Our target was the EfeO-type cupredoxin-like domain-containing protein from an Acidimicrobiaceae bacterium.

The target sequence: MFVTLRGGGESTSPDPPGLTTITAIDFAYSPELIKTGGDVTLRLRNEGAVYHDLRIEGIDDFSLEALPDEDDTGSVKLESGSYVLFCSVPGHQDAGMIGELLVS

The starting minibinder: SVSIPELAEAMGLSLAETRRFVELDDRIYDRVATEADKAEYRRLQILGGKSTPEFVELLLRQREERRAQ

The predicted pose of the binder on its target:
């Protein structure tokens, strides 16, 4: 009997209130635009083939990182504004791993 | 088939670094990697500085070839 461990085979549930899931592939985030309140909780789910992270430009004490088929969740309080999300692995941002976080 | 020299060139790593990366890739995929293994894997991926669609394609083929043995 086949084991159902292939990518995308796990159940996808709606995010709990207050949590936003960002899916990483090679090489993109989905969604690329995130809107939240000031208590920001993000889950990075890596559906790609290689390691990815998620950083917020200017916010050095927050990062998420995931190996293939892992996820990571973290929270940070941010002032209202627009923030750039990016992957810090060399080449990934230039290849398309950049997003925007709008905090209201 | 994808050779270690091909993968090394695509990654921007030495042959020795690439062999280590492949060993760690197997340990991660087999779910036996320690936290230190995972940290070294991330470091090598960052050190190489070349993460392109071409690299990903080569890595996936190389991984498939290794794991079919």
């Amino acid at each position: 009997m086949f084991v159902t461990l292939r990518g995308g085979g796990e159940s996808t549930s709606p995010d709990p209130p207050g949590l936003t899931t960002i899916t990483a592939i090679d090489f993109a985030y989905s969604p690329e635009l995130i809107k939240t309140g000031g208590d920001v909780t993000l889950r990075l789910r890596n559906e790609g083939a290689v390691y990815h992270d998620l950083r917020i430009e200017g916010i050095d004490d927050f990062s998420l990182e995931a190996l293939p088929d892992e996820d990571d969740t973290g929270s940070v309080k941010l002032e209202s504004g627009s923030y750039v999300l990016f992957c810090s692995v060399p080449g990934h941002q230039d290849a398309g791993m950049i997003g925007e976080l709008l905090v209201s | 088939s994808v050779s270690i020299p091909e993968l090394a060139e695509a990654m921007g790593l030495s042959l020795a670094e690439t062999r280590r990366f492949v060993e760690l890739d197997d340990r991660i995929y087999d779910r036996v990697a320690t936290e230190a293994d995972k940290a070294e894997y991330r470091r090598l991926q960052i050190l190489g500085g070349k993460s392109t669609p071409e690299f990903v394609e080569l890595l996936l083929r190389q991984r498939e070839e290794r794991r079919a043995q």

None of these binders was made or tested, so every structure and every effect on binding is a prediction.

We began with aspartate in place of Leu59 and alanine in place of Leu60, both in the binder's fourth helix. The mutant ranked lower than the start. It lost hydrophobic bulk, but neither design settled into a reliable position on the target, so no contacts could explain the drop.

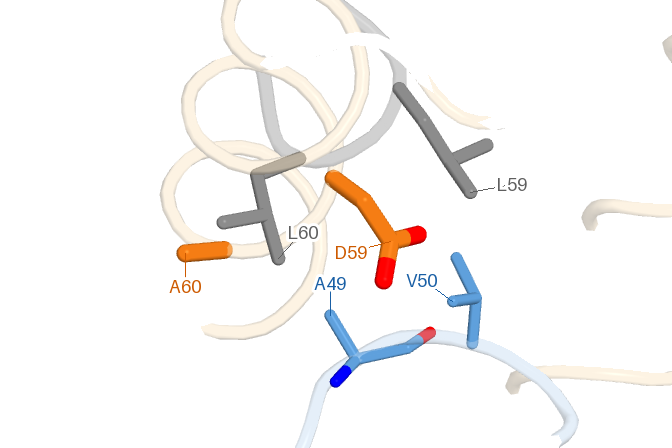
Asp59 and Ala60 near the target's Ala49 and Val50, with old side chains gray, new ones orange and target residues blue. Throughout, dashed lines are the polar contacts of just the one model drawn; some don't hold up in repeat predictions, and the text doesn't count them.

Next came methionine in place of Gln45, in the third helix, with glutamine in place of Leu59. This pair also ranked lower. One site became greasier and the other more polar, and the placement stayed uncertain.

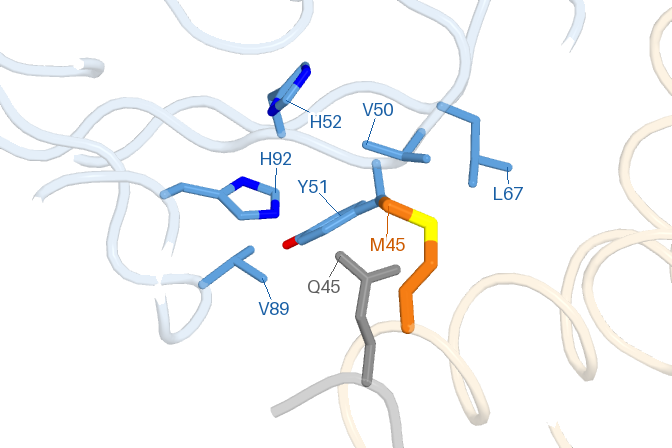
Methionine in place of Gln45, with target residues including Val50, Tyr51 and His92.

Isoleucine in place of Gln45, on its own, left the ranking about level. A branched hydrocarbon there was not enough to give the binder a definite site.

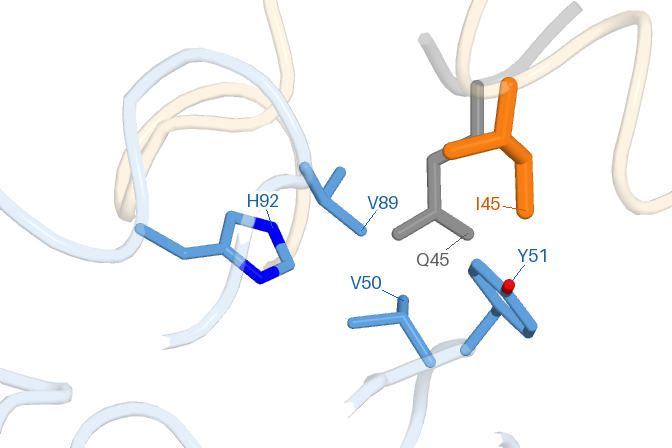
Isoleucine in place of Gln45, with the target's Val50, Tyr51, Val89 and His92.

With glutamine in place of Ile28, in the second helix, and glutamate in place of Arg42, in the third, the binder ranked lower. It had given up a hydrophobic side chain and reversed a charge, but without a trustworthy complex we could blame neither.

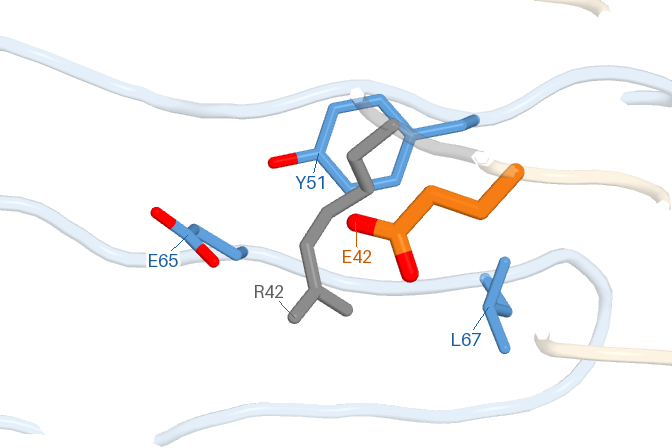
Glutamate in place of Arg42, with the target's Tyr51, Glu65 and Leu67.

Asparagine in place of Leu59 ranked lower too, and still docked uncertainly. This single mutation did show a preference for leucine over asparagine. All three polar replacements had now appeared in lower-ranked mutants, perhaps because the leucine helped the binder's own helices pack.

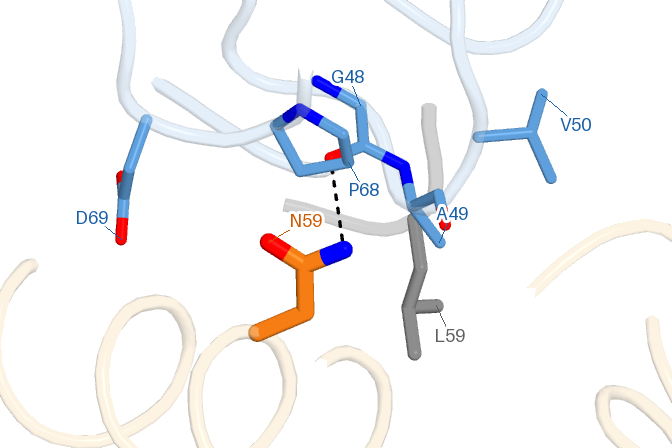
Asparagine in place of Leu59, with the old binder laid onto the new pose near the target's Ala49, Val50 and Pro68.

Tyrosine in place of Arg42 and tryptophan in place of Phe55, in the fourth helix, made little difference to the ranking. Large rings often anchor interfaces, but these produced no dependable pose. The start remained the running best.

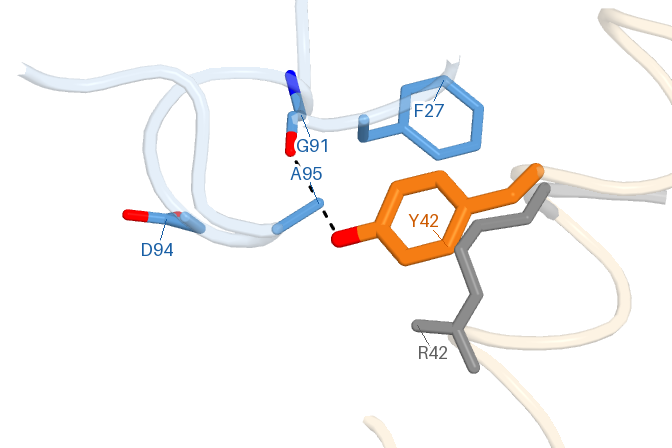
Tyrosine in place of Arg42, with the old binder laid onto the new pose and the target's Phe27, Gly91, Asp94 and Ala95.

Then we had valine in place of Ile28 and arginine in place of Ile46, in the third helix. This mutant ranked higher and became the running best. Now there was an interface to read. The binder's Val28 rested on the target's Leu67. Its Arg46 formed a salt bridge with the target's Asp53, hydrogen-bonded to Tyr51 and Ser88, and lay against Tyr51, Val89 and Pro90, although it also came near the positive Arg55. Arginine suits such a mixed patch, with a long stem for packing and a charged tip for polar partners. That plausibly fixed the pose, though the valine may have shared the credit.

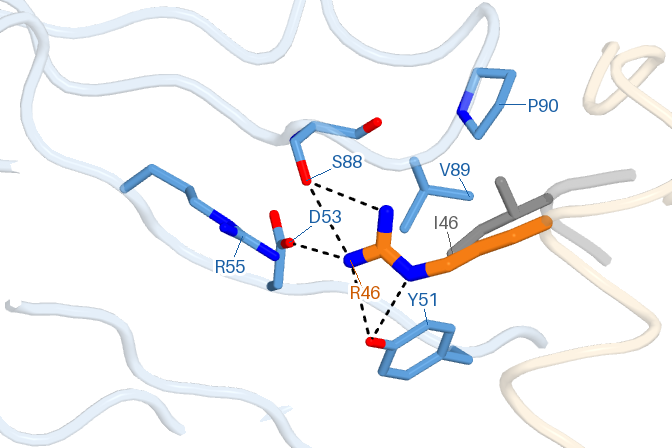
Arginine in place of Ile46, with the target's Tyr51, Asp53, Arg55, Ser88, Val89 and Pro90.

On that background, arginine in place of Tyr41 with serine in place of Gln45 ranked far lower. Both sat in the third helix. The binder's Tyr41 had covered the target's Leu67, while Gln45 had leaned on the target's Tyr51 and hydrogen-bonded to its backbone. In the mutant, the pose became uncertain again. Serine was probably too short to do glutamine's job, and arginine may have been a poor substitute for a ring against leucine.

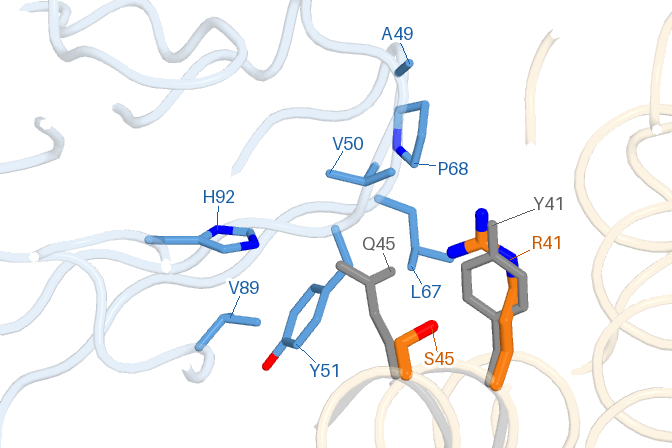
Arg41 and Ser45, with the mutant laid onto the earlier design's pose beside target residues including Tyr51 and Leu67.

Arginine in place of Leu60 ranked about even with the running best. Like the leucine, it touched the target's Ala49, and it added a salt bridge to the target's Asp26. Why no gain? Possibly the pairing only repaid the cost of displacing water from the charges. We kept leucine.

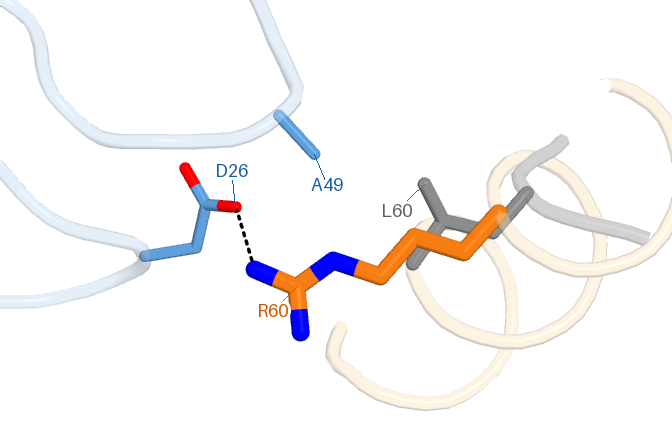
Arginine in place of Leu60, with the target's Asp26 and Ala49.

Isoleucine in place of Pro53 and leucine in place of Phe55, both in the fourth helix, also left the ranking essentially unchanged. The isoleucine met the target's Phe27, as the proline had. The leucine did not maintain phenylalanine's contact with the target's Val50, and the binder's Arg46 lost its hydrogen bond to the backbone of the target's Ser88. Those contacts seemed dispensable, unless the isoleucine compensated. Neither mutation was kept.

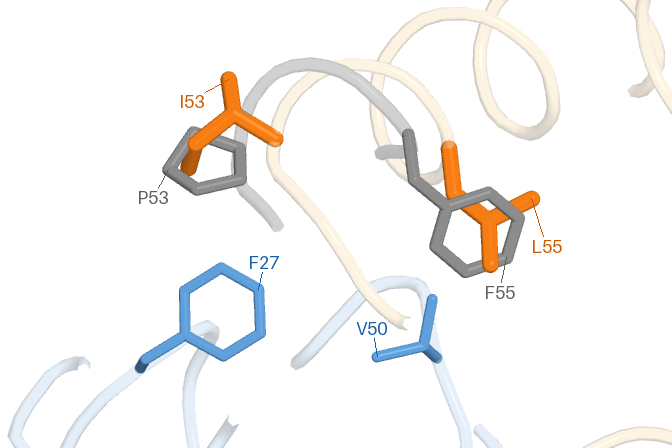
Ile53 and Leu55 of the binder, with the target's Phe27 and Val50.

Lysine in place of Tyr29, in the second helix, together with histidine in place of Gln45, ranked far higher and gave us a new running best. The tyrosine had made no lasting contact, whereas the lysine lay along the target's Ala49 and hydrogen-bonded to its backbone. Histidine preserved both of glutamine's roles at the target's Tyr51, the packing and the backbone hydrogen bond. The gain came even though the binder's Arg42 lost its salt bridge and packing with the target's Glu65, and Arg46 left the target's Val89. Lysine supplied the visible addition, but histidine's stiffer ring might also have helped, and no mutant separated them.

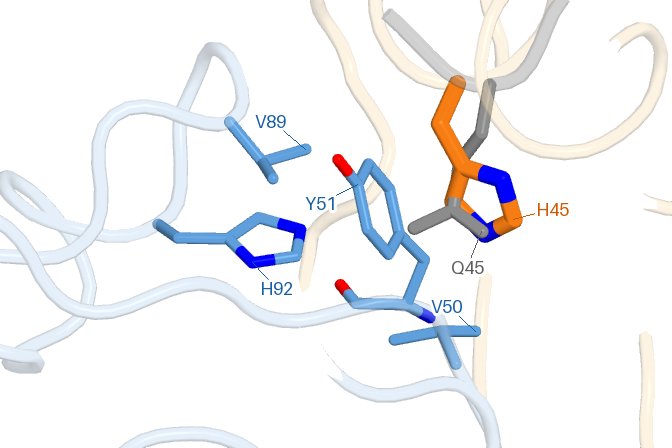
Histidine in place of Gln45, with the target's Val50, Tyr51, Val89 and His92.

Methionine in place of Thr52, near the beginning of the fourth helix, ranked far higher again and took over as the running best. Here one mutation earned the credit. Threonine had only grazed the target's Phe27, while methionine packed against Phe27, Gly91 and His92. Its long, flexible, nonpolar side chain apparently filled space that threonine could not reach. That seemed to outweigh the loss of a hydrogen bond between the binder's Ser51 and the target's His92.

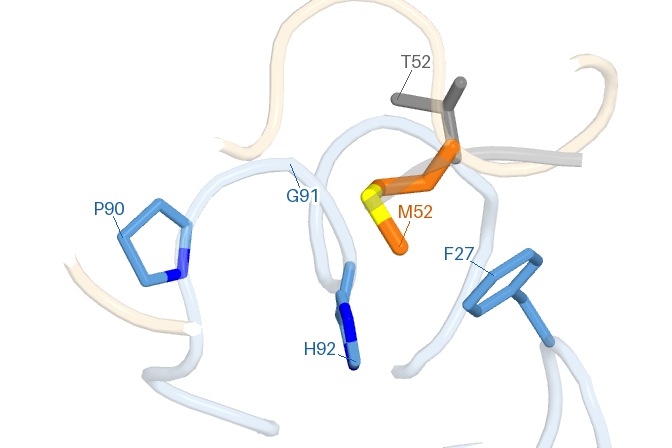
Methionine in place of Thr52, with the target's Phe27, Pro90, Gly91 and His92.

The mutant with isoleucine in place of Val28 and serine in place of Lys38, in the third helix, ranked lower. Isoleucine kept the contact with the target's Leu67 and extended it to Pro68. Lysine, however, had both packed on Leu67 and paired with the target's Glu70, and serine merely brushed Leu67. The binder's Arg42 also left Leu67, and its His45 gained contact with the target's Val50 but lost the backbone hydrogen bond to Tyr51. Losing the lysine was a plausible cause, though the bulkier isoleucine could have nudged the helices. We discarded both.

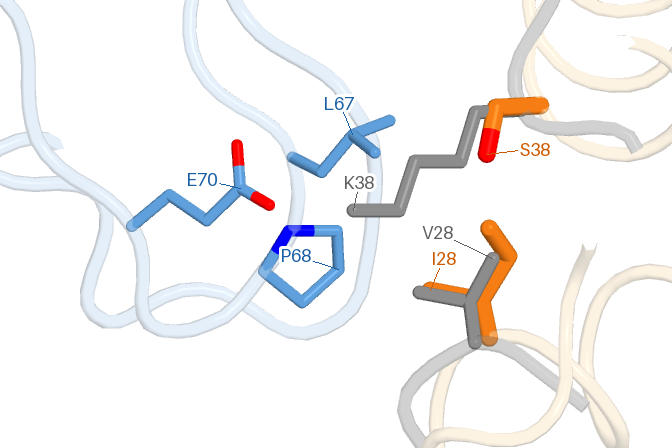
Ile28 and Ser38 of the binder, with the target's Leu67, Pro68 and Glu70.

Leucine in place of Arg46, with threonine back in place of Met52, ranked far lower. Leucine touched the target's Val89 but could not replace arginine's salt bridge to Asp53 or its hydrogen bond to Ser88, and the packing on Pro90 went too. Threonine once more scarcely reached the target's Phe27. Escaping the target's Arg55 and gaining a backbone hydrogen bond from the binder's Ser51 to His92 did not make up the difference. Since methionine alone had brought a large gain, its removal might explain much of this fall, leaving arginine's share unknown.

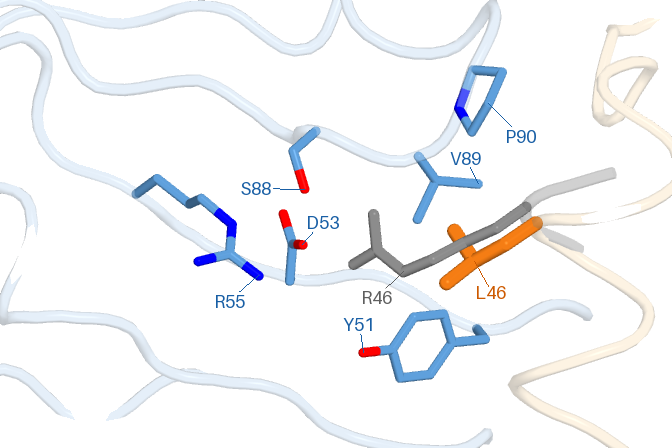
Leucine in place of Arg46, with target residues including Asp53, Ser88, Val89 and Pro90.

Glutamine in place of Pro53, combined with arginine in place of Leu60, also ranked far lower. The binder shifted on the target. Proline had sat against the target's Phe27 and Ala95, while glutamine met Asp26, Phe27 and Val50. Arg60 found no steady partner, and the binder's Lys29 came away from the target's Ala49. The binder's Arg46 moved from Pro90 to Tyr51, and its Lys50 gained a backbone hydrogen bond with Pro90. Arg60 had been harmless in an earlier background, as had a mutant carrying Ile53, so suspicion fell on a polar residue at 53, without proof.

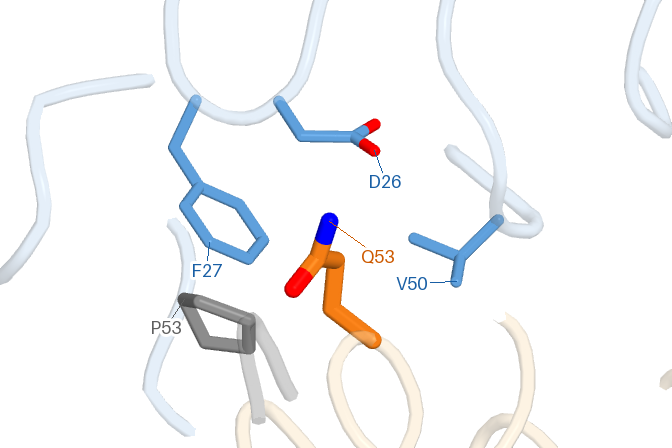
Glutamine in place of Pro53, with the old binder laid onto the new pose beside the target's Asp26, Phe27 and Val50.

With isoleucine in place of Arg31, in the loop after the second helix, and isoleucine in place of Leu59, the ranking was far lower. Arginine's salt bridge to the target's Asp69 vanished, and Ile31 made no steady contact. Position 59 only skimmed the target's Val50 with either side chain. The binder's Arg63 gained a hydrogen bond to the backbone of the target's Ala49, but Lys29 lost its hold there, and Pro53 slipped off the target's Phe27. The missing salt bridge offered one explanation, although every mutant that altered Leu59 had ranked lower, so that mutation could have mattered too.

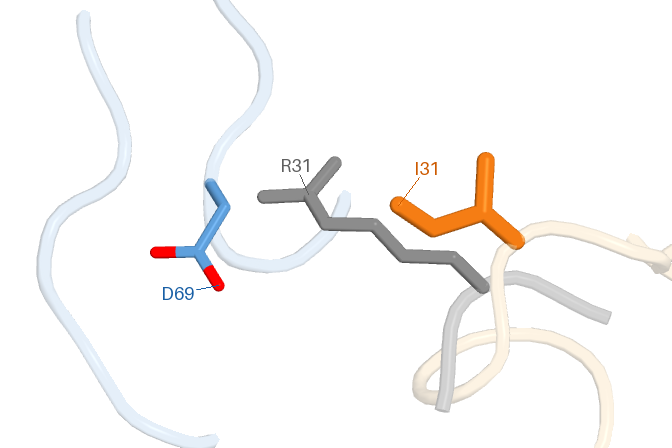
Isoleucine in place of Arg31, with the target's Asp69.

The best design overall was therefore the one carrying Val28, Lys29, His45, Arg46 and Met52. It ranked far higher than the start and had a confidently predicted interface.

Its sequence: SVSIPELAEAMGLSLAETRRFVELDDRVKDRVATEADKAEYRRLHRLGGKSMPEFVELLLRQREERRAQ

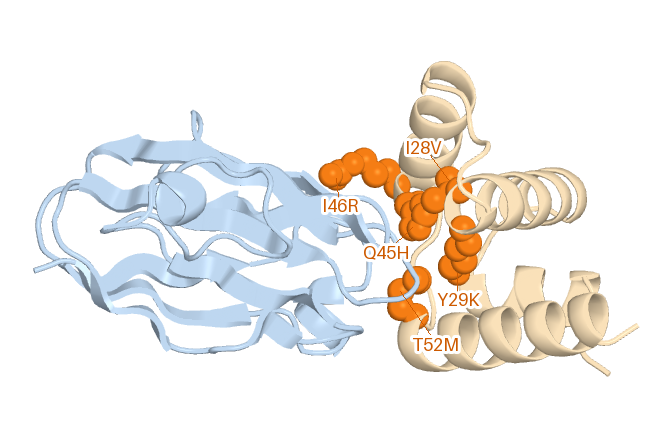
The whole final complex, with the target pale blue, the binder pale orange and side chains that differ from the start as orange spheres.

So what did this target want? The predictions favored nonpolar packing around its Phe27, most clearly from a long methionine at binder position 52, with Pro53 and Val56 alongside. They also favored covering its Leu67, with the binder's Val28, Tyr41 and the stems of Lys38 and Arg42.

Around those patches, the favored designs placed positive side chains against the target's acids: Arg46 with Asp53, Lys38 with Glu70 and Arg31 with Asp69. They also carried side chains long enough to pack while hydrogen-bonding to the target's backbone, His45 at Tyr51 and Lys29 at Ala49, where Leu60 added packing.

The predictions argued against a short threonine at binder position 52 and against replacing Leu59, despite its slight contact. More tentatively, because these mutations came in pairs, they disfavored serine at 38 or 45, arginine at 41, glutamine at 53, and hydrocarbons in place of Arg31 or Arg46. And an extra salt bridge, as Arg60 showed, did not by itself improve predicted binding.